# Changing a minibinder against bacterial MsrA

Target, bacterial peptide methionine sulfoxide reductase MsrA: MSRTDSTTLGGGCFWCLEAVFEMVPGVTGVKSGYTGGSVVNPSYNQVCGGSTGHAEVVQIDFDAGVVKFRELLEIFFVVHDPTTLNRQGNDVGTQYRSAIFHHTDGQRETALDLIRGLDKDGPWVDPIVTEVAPLEALLSGGRVS

Starting binder, 68 residues: GDDEEEEREERRRRLEAKRSKARRALRKRRELLERPDELSESEIQIIRIIIPALERMLRSVEEELREL

The binder's helix 2 lies across a largely nonpolar target surface that includes M23, V24, P25, I75 and V78, bordered by acidic E71 and E74. Its helix 1 reaches the target loop running from P123 to D126.

All structures and outcomes here are computed, not measured. Each candidate is compared with the parent, the best design so far. Changed residues are always the binder's.

## E43→M

E43, on helix 2, sits near the like charge of target E71. Replacing it with methionine gives a large predicted loss, and the binder can no longer be placed reliably. Removing a repulsion would ordinarily help, so the contacts do not explain this.

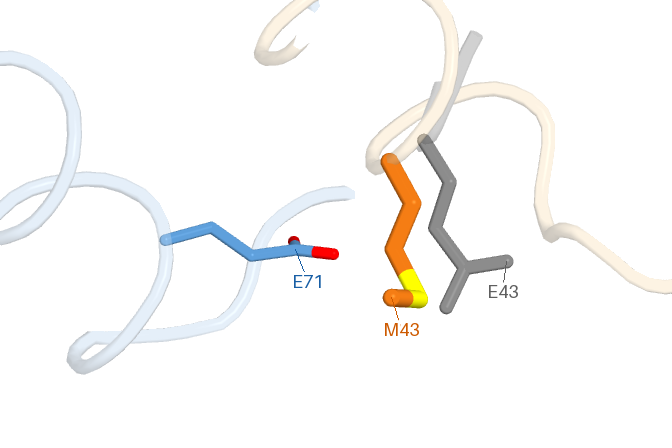
E43→M laid onto the parent's pose near target E71, with the old side chain gray, the new one orange and target residues blue. These views use one predicted model apiece and draw its polar contacts as dashes; some don't hold up in repeat predictions, and the text doesn't count them.

## A22→V, A53→V, L54→T

A22 on helix 1 grazes target P123, while A53 and L54 on helix 2 rest against target V78. The modelled interaction gets much weaker, with no dependable pose. All the new residues are β-branched, which may strain the helices, but their effects cannot be separated.

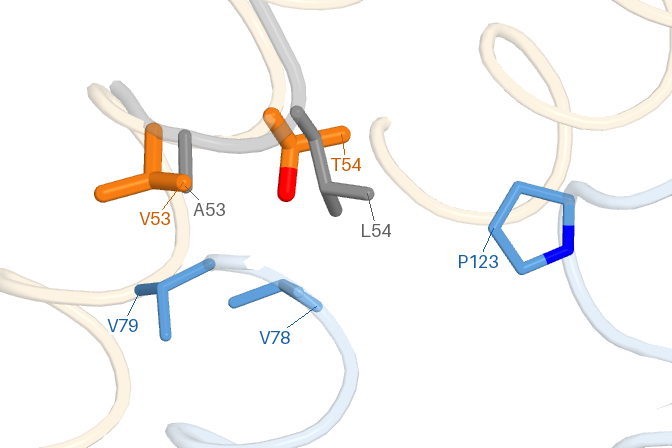
A53→V and L54→T with target V78, V79 and P123.

## R14→E

R14, on helix 1, forms a salt bridge with target D126. The glutamate candidate is expected to be a far weaker binder. Its placement is uncertain, plausibly because an attraction to D126 becomes a repulsion.

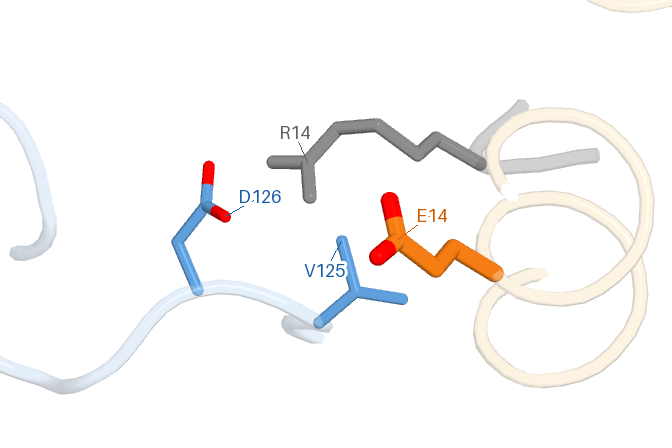
R14→E beside target V125 and D126.

## I49→M

I49, on helix 2, nestles among target M23, V24 and I75. Methionine brings a large predicted loss. It keeps M23 and V24 but misses I75, and the bridge from binder R29 to target E74 opens, although binder L54 gains target P123. A flexible, unbranched chain may fill this spot less well.

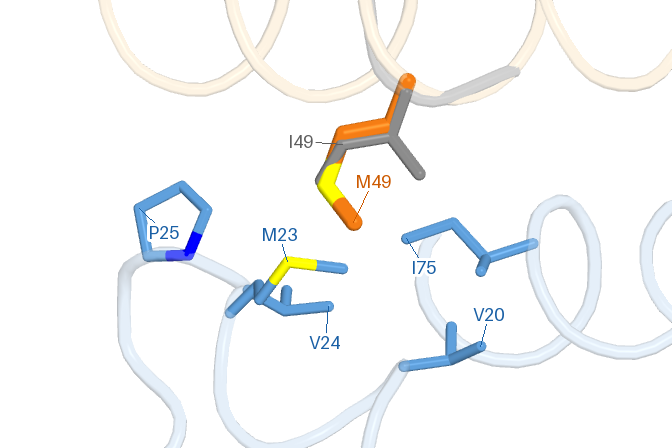
I49→M among target M23, V24 and I75.

## K21→A, E43→H, I46→Q

K21 on helix 1 leans on target P123; E43 is near target E71, and I46 on helix 2 covers target E71 and I75. Predicted binding falls sharply, and no trustworthy pose emerges. A shorter residue 21 and a polar residue 46 could each cost nonpolar contact.

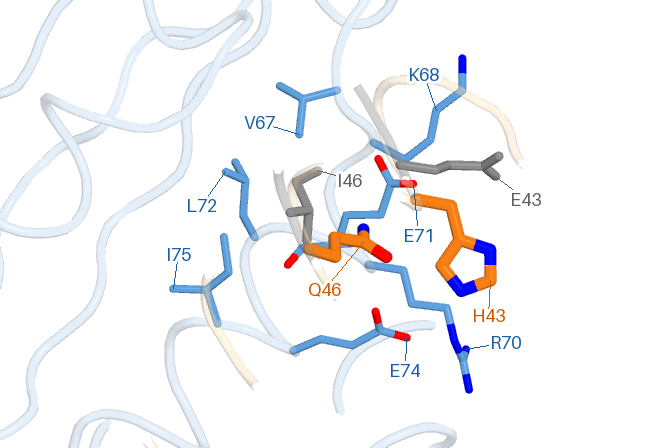
I46→Q and E43→H laid onto the parent's pose, near target E71, E74 and I75.

## R14→K, E43→I

R14 pairs with target D126, and E43 neighbors target E71. The result is a large predicted loss, with the binding position unresolved. Lysine keeps the charge but has less reach than arginine. Since E43→M alone also lost the pose, lysine need not be the cause.

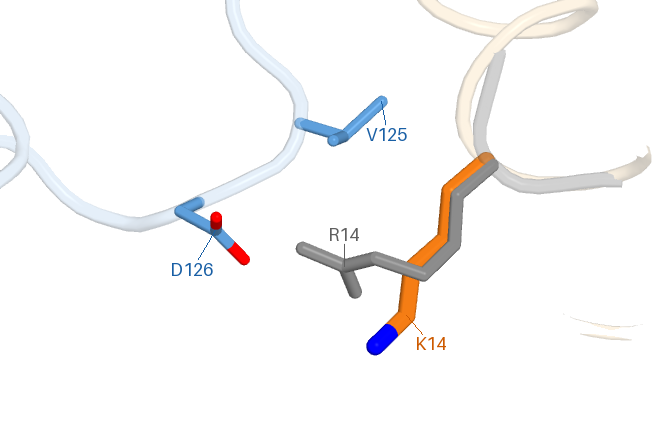
R14→K laid onto the parent's pose, beside target V125 and D126.

## R29→H

R29, on helix 1, makes a salt bridge with target E74. With histidine, the modelled interaction gets much weaker. H29 makes no lasting contact with the target, probably because it is shorter and mostly uncharged.

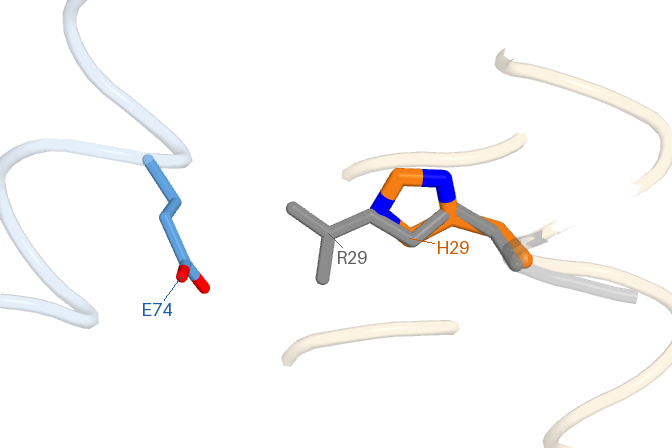
R29→H near target E74.

## K21→V, I49→F, A53→Y

K21 touches target P123, I49 meets target M23, V24 and I75, and A53 meets target V78. This candidate is expected to be a much weaker binder and has no reliable placement. Adding aromatic rings on neighboring helical turns may crowd the interface, though K21→V could also be responsible.

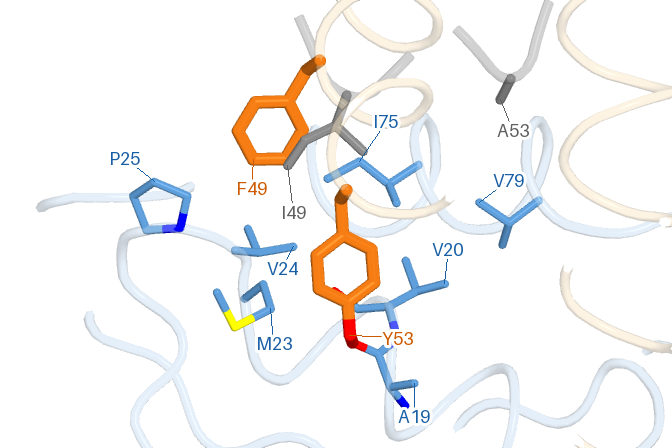
I49→F and A53→Y with target V20, M23, V24, I75 and V79.

## S42→A, I46→V, A53→F

On helix 2, S42 hydrogen-bonds to the backbone of target V66, I46 covers target E71 and I75, and A53 touches target V78. Together the changes give a predicted gain, and this candidate becomes the parent.

A42 now lies against V66, V46 keeps the isoleucine's partners, and F53 spreads over target V20, V78 and V79. Binder L54 gains target P123, while binder M57 loses target W124 and the R29 bridge opens. Fuller coverage of the valine patch is a plausible reason, but no change is isolated.

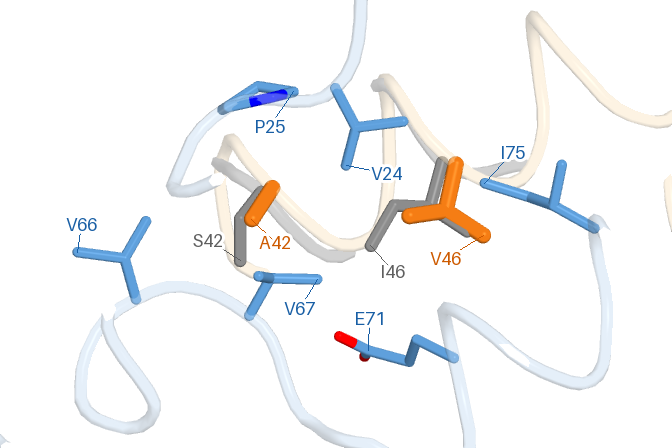
I46→V and S42→A with target P25, V66, E71 and I75.

## A25→M

A25, on helix 1, only brushes target P123. Methionine produces a large predicted loss. M25 does settle against P123, but the helix 1 loop contacts shift, and binder I49 and L54 lose target I75 and P123, respectively. In this parent, the added bulk may unseat helix 2.

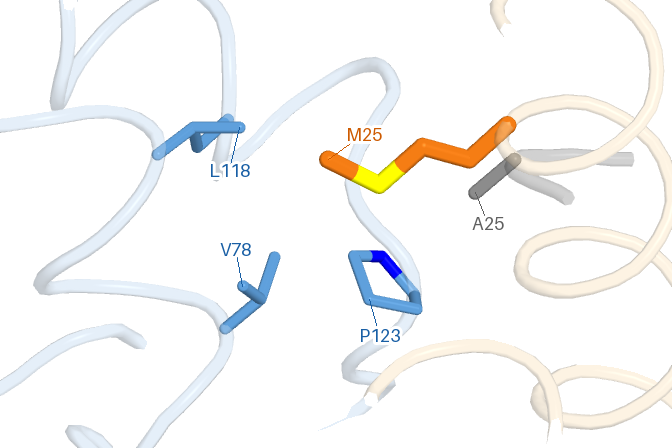
A25→M with target V78, L118 and P123.

## V46→Y, I49→L

V46 lies against target E71 and I75, and I49 against target M23, V24 and I75. The modelled interaction gets far weaker, leaving the pose in doubt. Tyrosine may be too large, or leucine the wrong shape, for the space around I75.

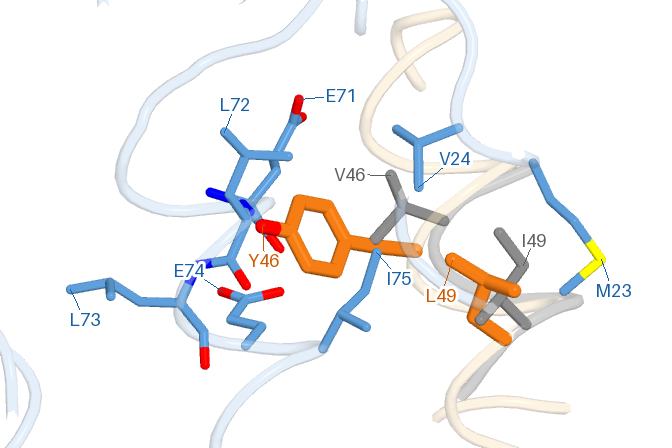
V46→Y and I49→L laid onto the parent's pose, with target M23, V24, E71 and I75.

## M57→L

M57, on helix 2, rests on target P123. The leucine candidate is expected to be a much weaker binder. L57 still meets P123, while binder K21 trades contact with target V125 for a hydrogen bond to the target W124 backbone. These small shifts do not explain so large an effect.

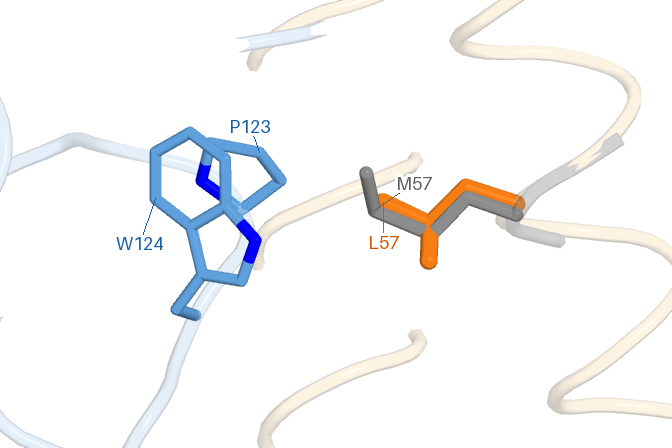
M57→L beside target P123 and W124.

## A22→T

A22 sits at the fringe of target P123. With threonine, the modelled interaction gets stronger, and T22 is carried into the parent. It touches P123 just as lightly, so the contacts offer no clear reason.

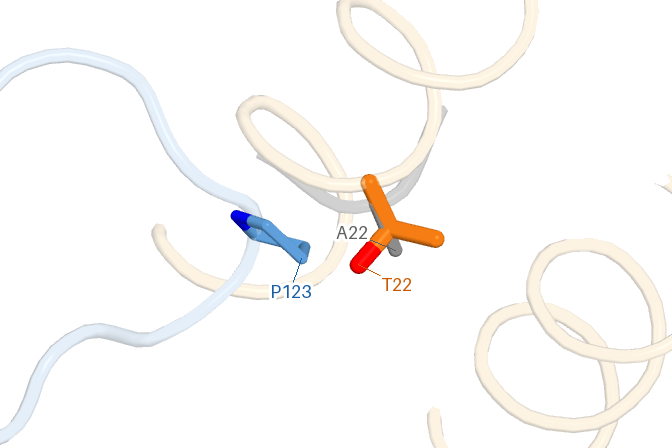
A22→T beside target P123.

## A17→D, E43→M, I50→R

A17 on helix 1 skims target V125, E43 is near target E71, and I50 on helix 2 lies across target E74, I75 and V78. A large predicted loss follows, with no credible pose. Charges beside nonpolar residues probably fit poorly, but E43→M was enough to lose the pose in the starting binder.

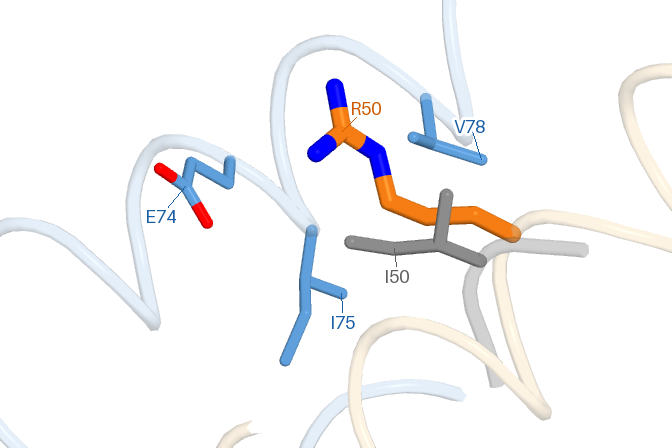
I50→R with target E74, I75 and V78.

## A17→L, A25→M

A17 and A25 make glancing contact with target V125 and P123, respectively. Predicted binding is about unchanged, so the parent stays.

L17 and M25 both engage those partners more fully. Binder R24 gains a salt bridge with target D121, while binder K21 moves from target W124 and V125 toward G122. L17 may offset the cost of M25, although this parent also differs from the earlier one by T22.

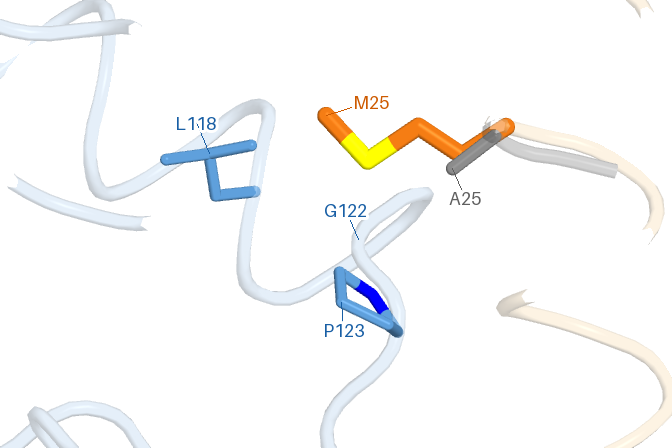
A25→M with target L118, G122 and P123.

## K21→Y

K21 hydrogen-bonds to the backbone of target G122 and runs along P123, W124 and V125. Tyrosine gives a large predicted loss.

Y21 lies against target D121, G122 and P123, without the hydrogen bond. Binder R14, K18 and R24 gain loop contacts, but binder I49 loses target I75 and binder M57 loses target P123. The rigid ring seems to favor helix 1 contacts at the expense of helix 2.

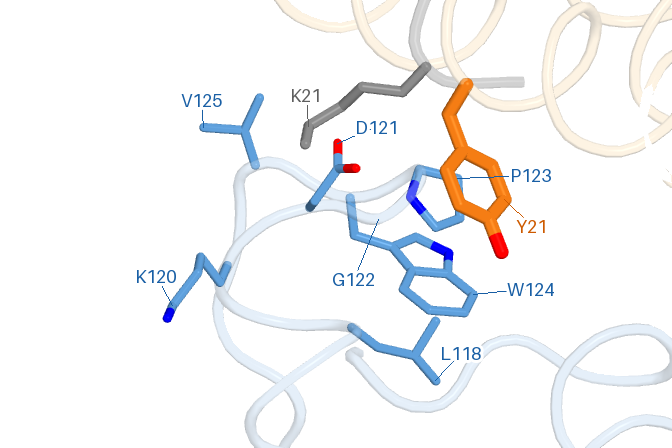
K21→Y along the target loop from D121 to V125.

## A17→L, P52→F

A17 just reaches target V125, and P52 on helix 2 has no persistent target contact. This candidate is expected to be a stronger binder and becomes the parent.

L17 sits against V125, while F52 stays clear of the target. The R29 bridge to target E74 returns, binder A42 gains target P25, and binder I49 loses target V24. Binder K21 gives up V125 and lies closer against target G122. Leucine adds nonpolar contact and removing proline may steady helix 2, but the credit cannot be divided.

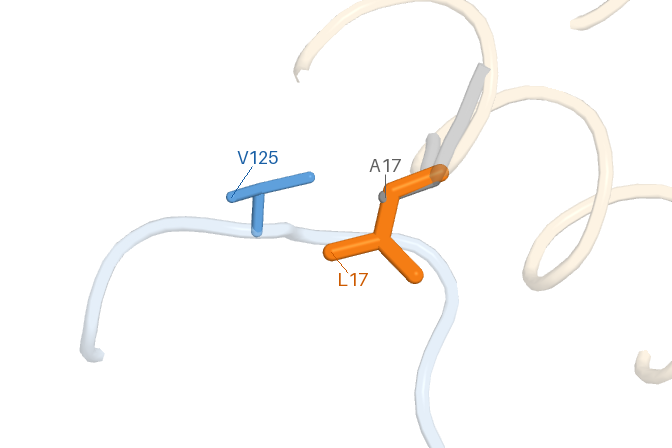
A17→L beside target V125.

## F53→L

F53 covers target V20, V78 and V79. With leucine, the modelled interaction is about as strong, and the parent keeps F53. L53 holds V78 and V79 but not V20. Binder I49 regains target V24, while binder K21, L54 and M57 lose some loop contact. An aromatic ring appears unnecessary here.

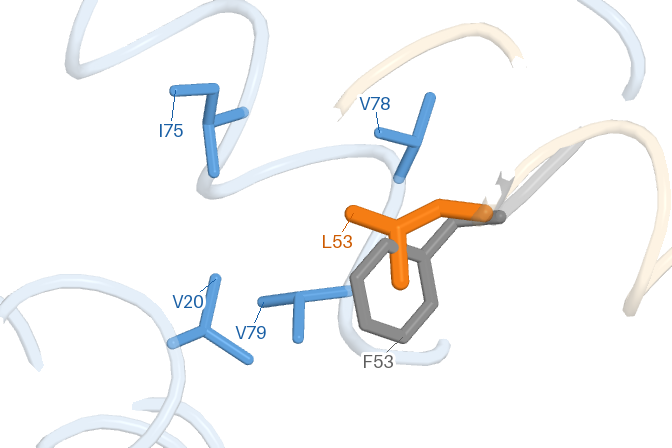
F53→L with target V20, I75, V78 and V79.

## The resulting design

The best design overall carries A17→L, A22→T, S42→A, I46→V, P52→F and A53→F. Its interface is modelled with confidence, and it is expected to be a far stronger binder than the starting sequence.

Final binder: GDDEEEEREERRRRLELKRSKTRRALRKRRELLERPDELSEAEIQVIRIIIFFLERMLRSVEEELREL

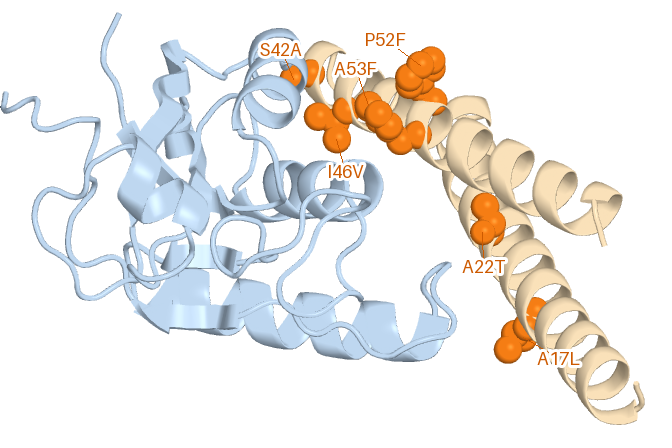
The final complex, with the target pale blue, the binder pale orange and side chains that differ from the start as orange spheres.

## What the predictions favor

The predictions favor a nonpolar face on helix 2. Binder A42 meets target P25 and V66, compact V46 and I49 meet target I75, and I50 and L54 cover target V78. Position 53 suits phenylalanine or leucine over target V78 and V79, and position 57 prefers methionine to leucine beside target P123. Several large predicted losses coincide with I49 leaving I75, even when contacts appear elsewhere.

On helix 1, they favor arginines at 14 and 29, facing target D126 and E74, and a flexible lysine at 21 along target G122 to W124. Threonine at 22 helps for unclear reasons. L17 against target V125 and the replacement of P52 are supported as a pair.

The changes to avoid, by these predictions, are an acid at 14, histidine at 29, tyrosine at 21, methionine at 49, and methionine at 25 on its own. Binder E43 is best kept despite its like-charged neighbor, since every candidate replacing it loses a reliable pose.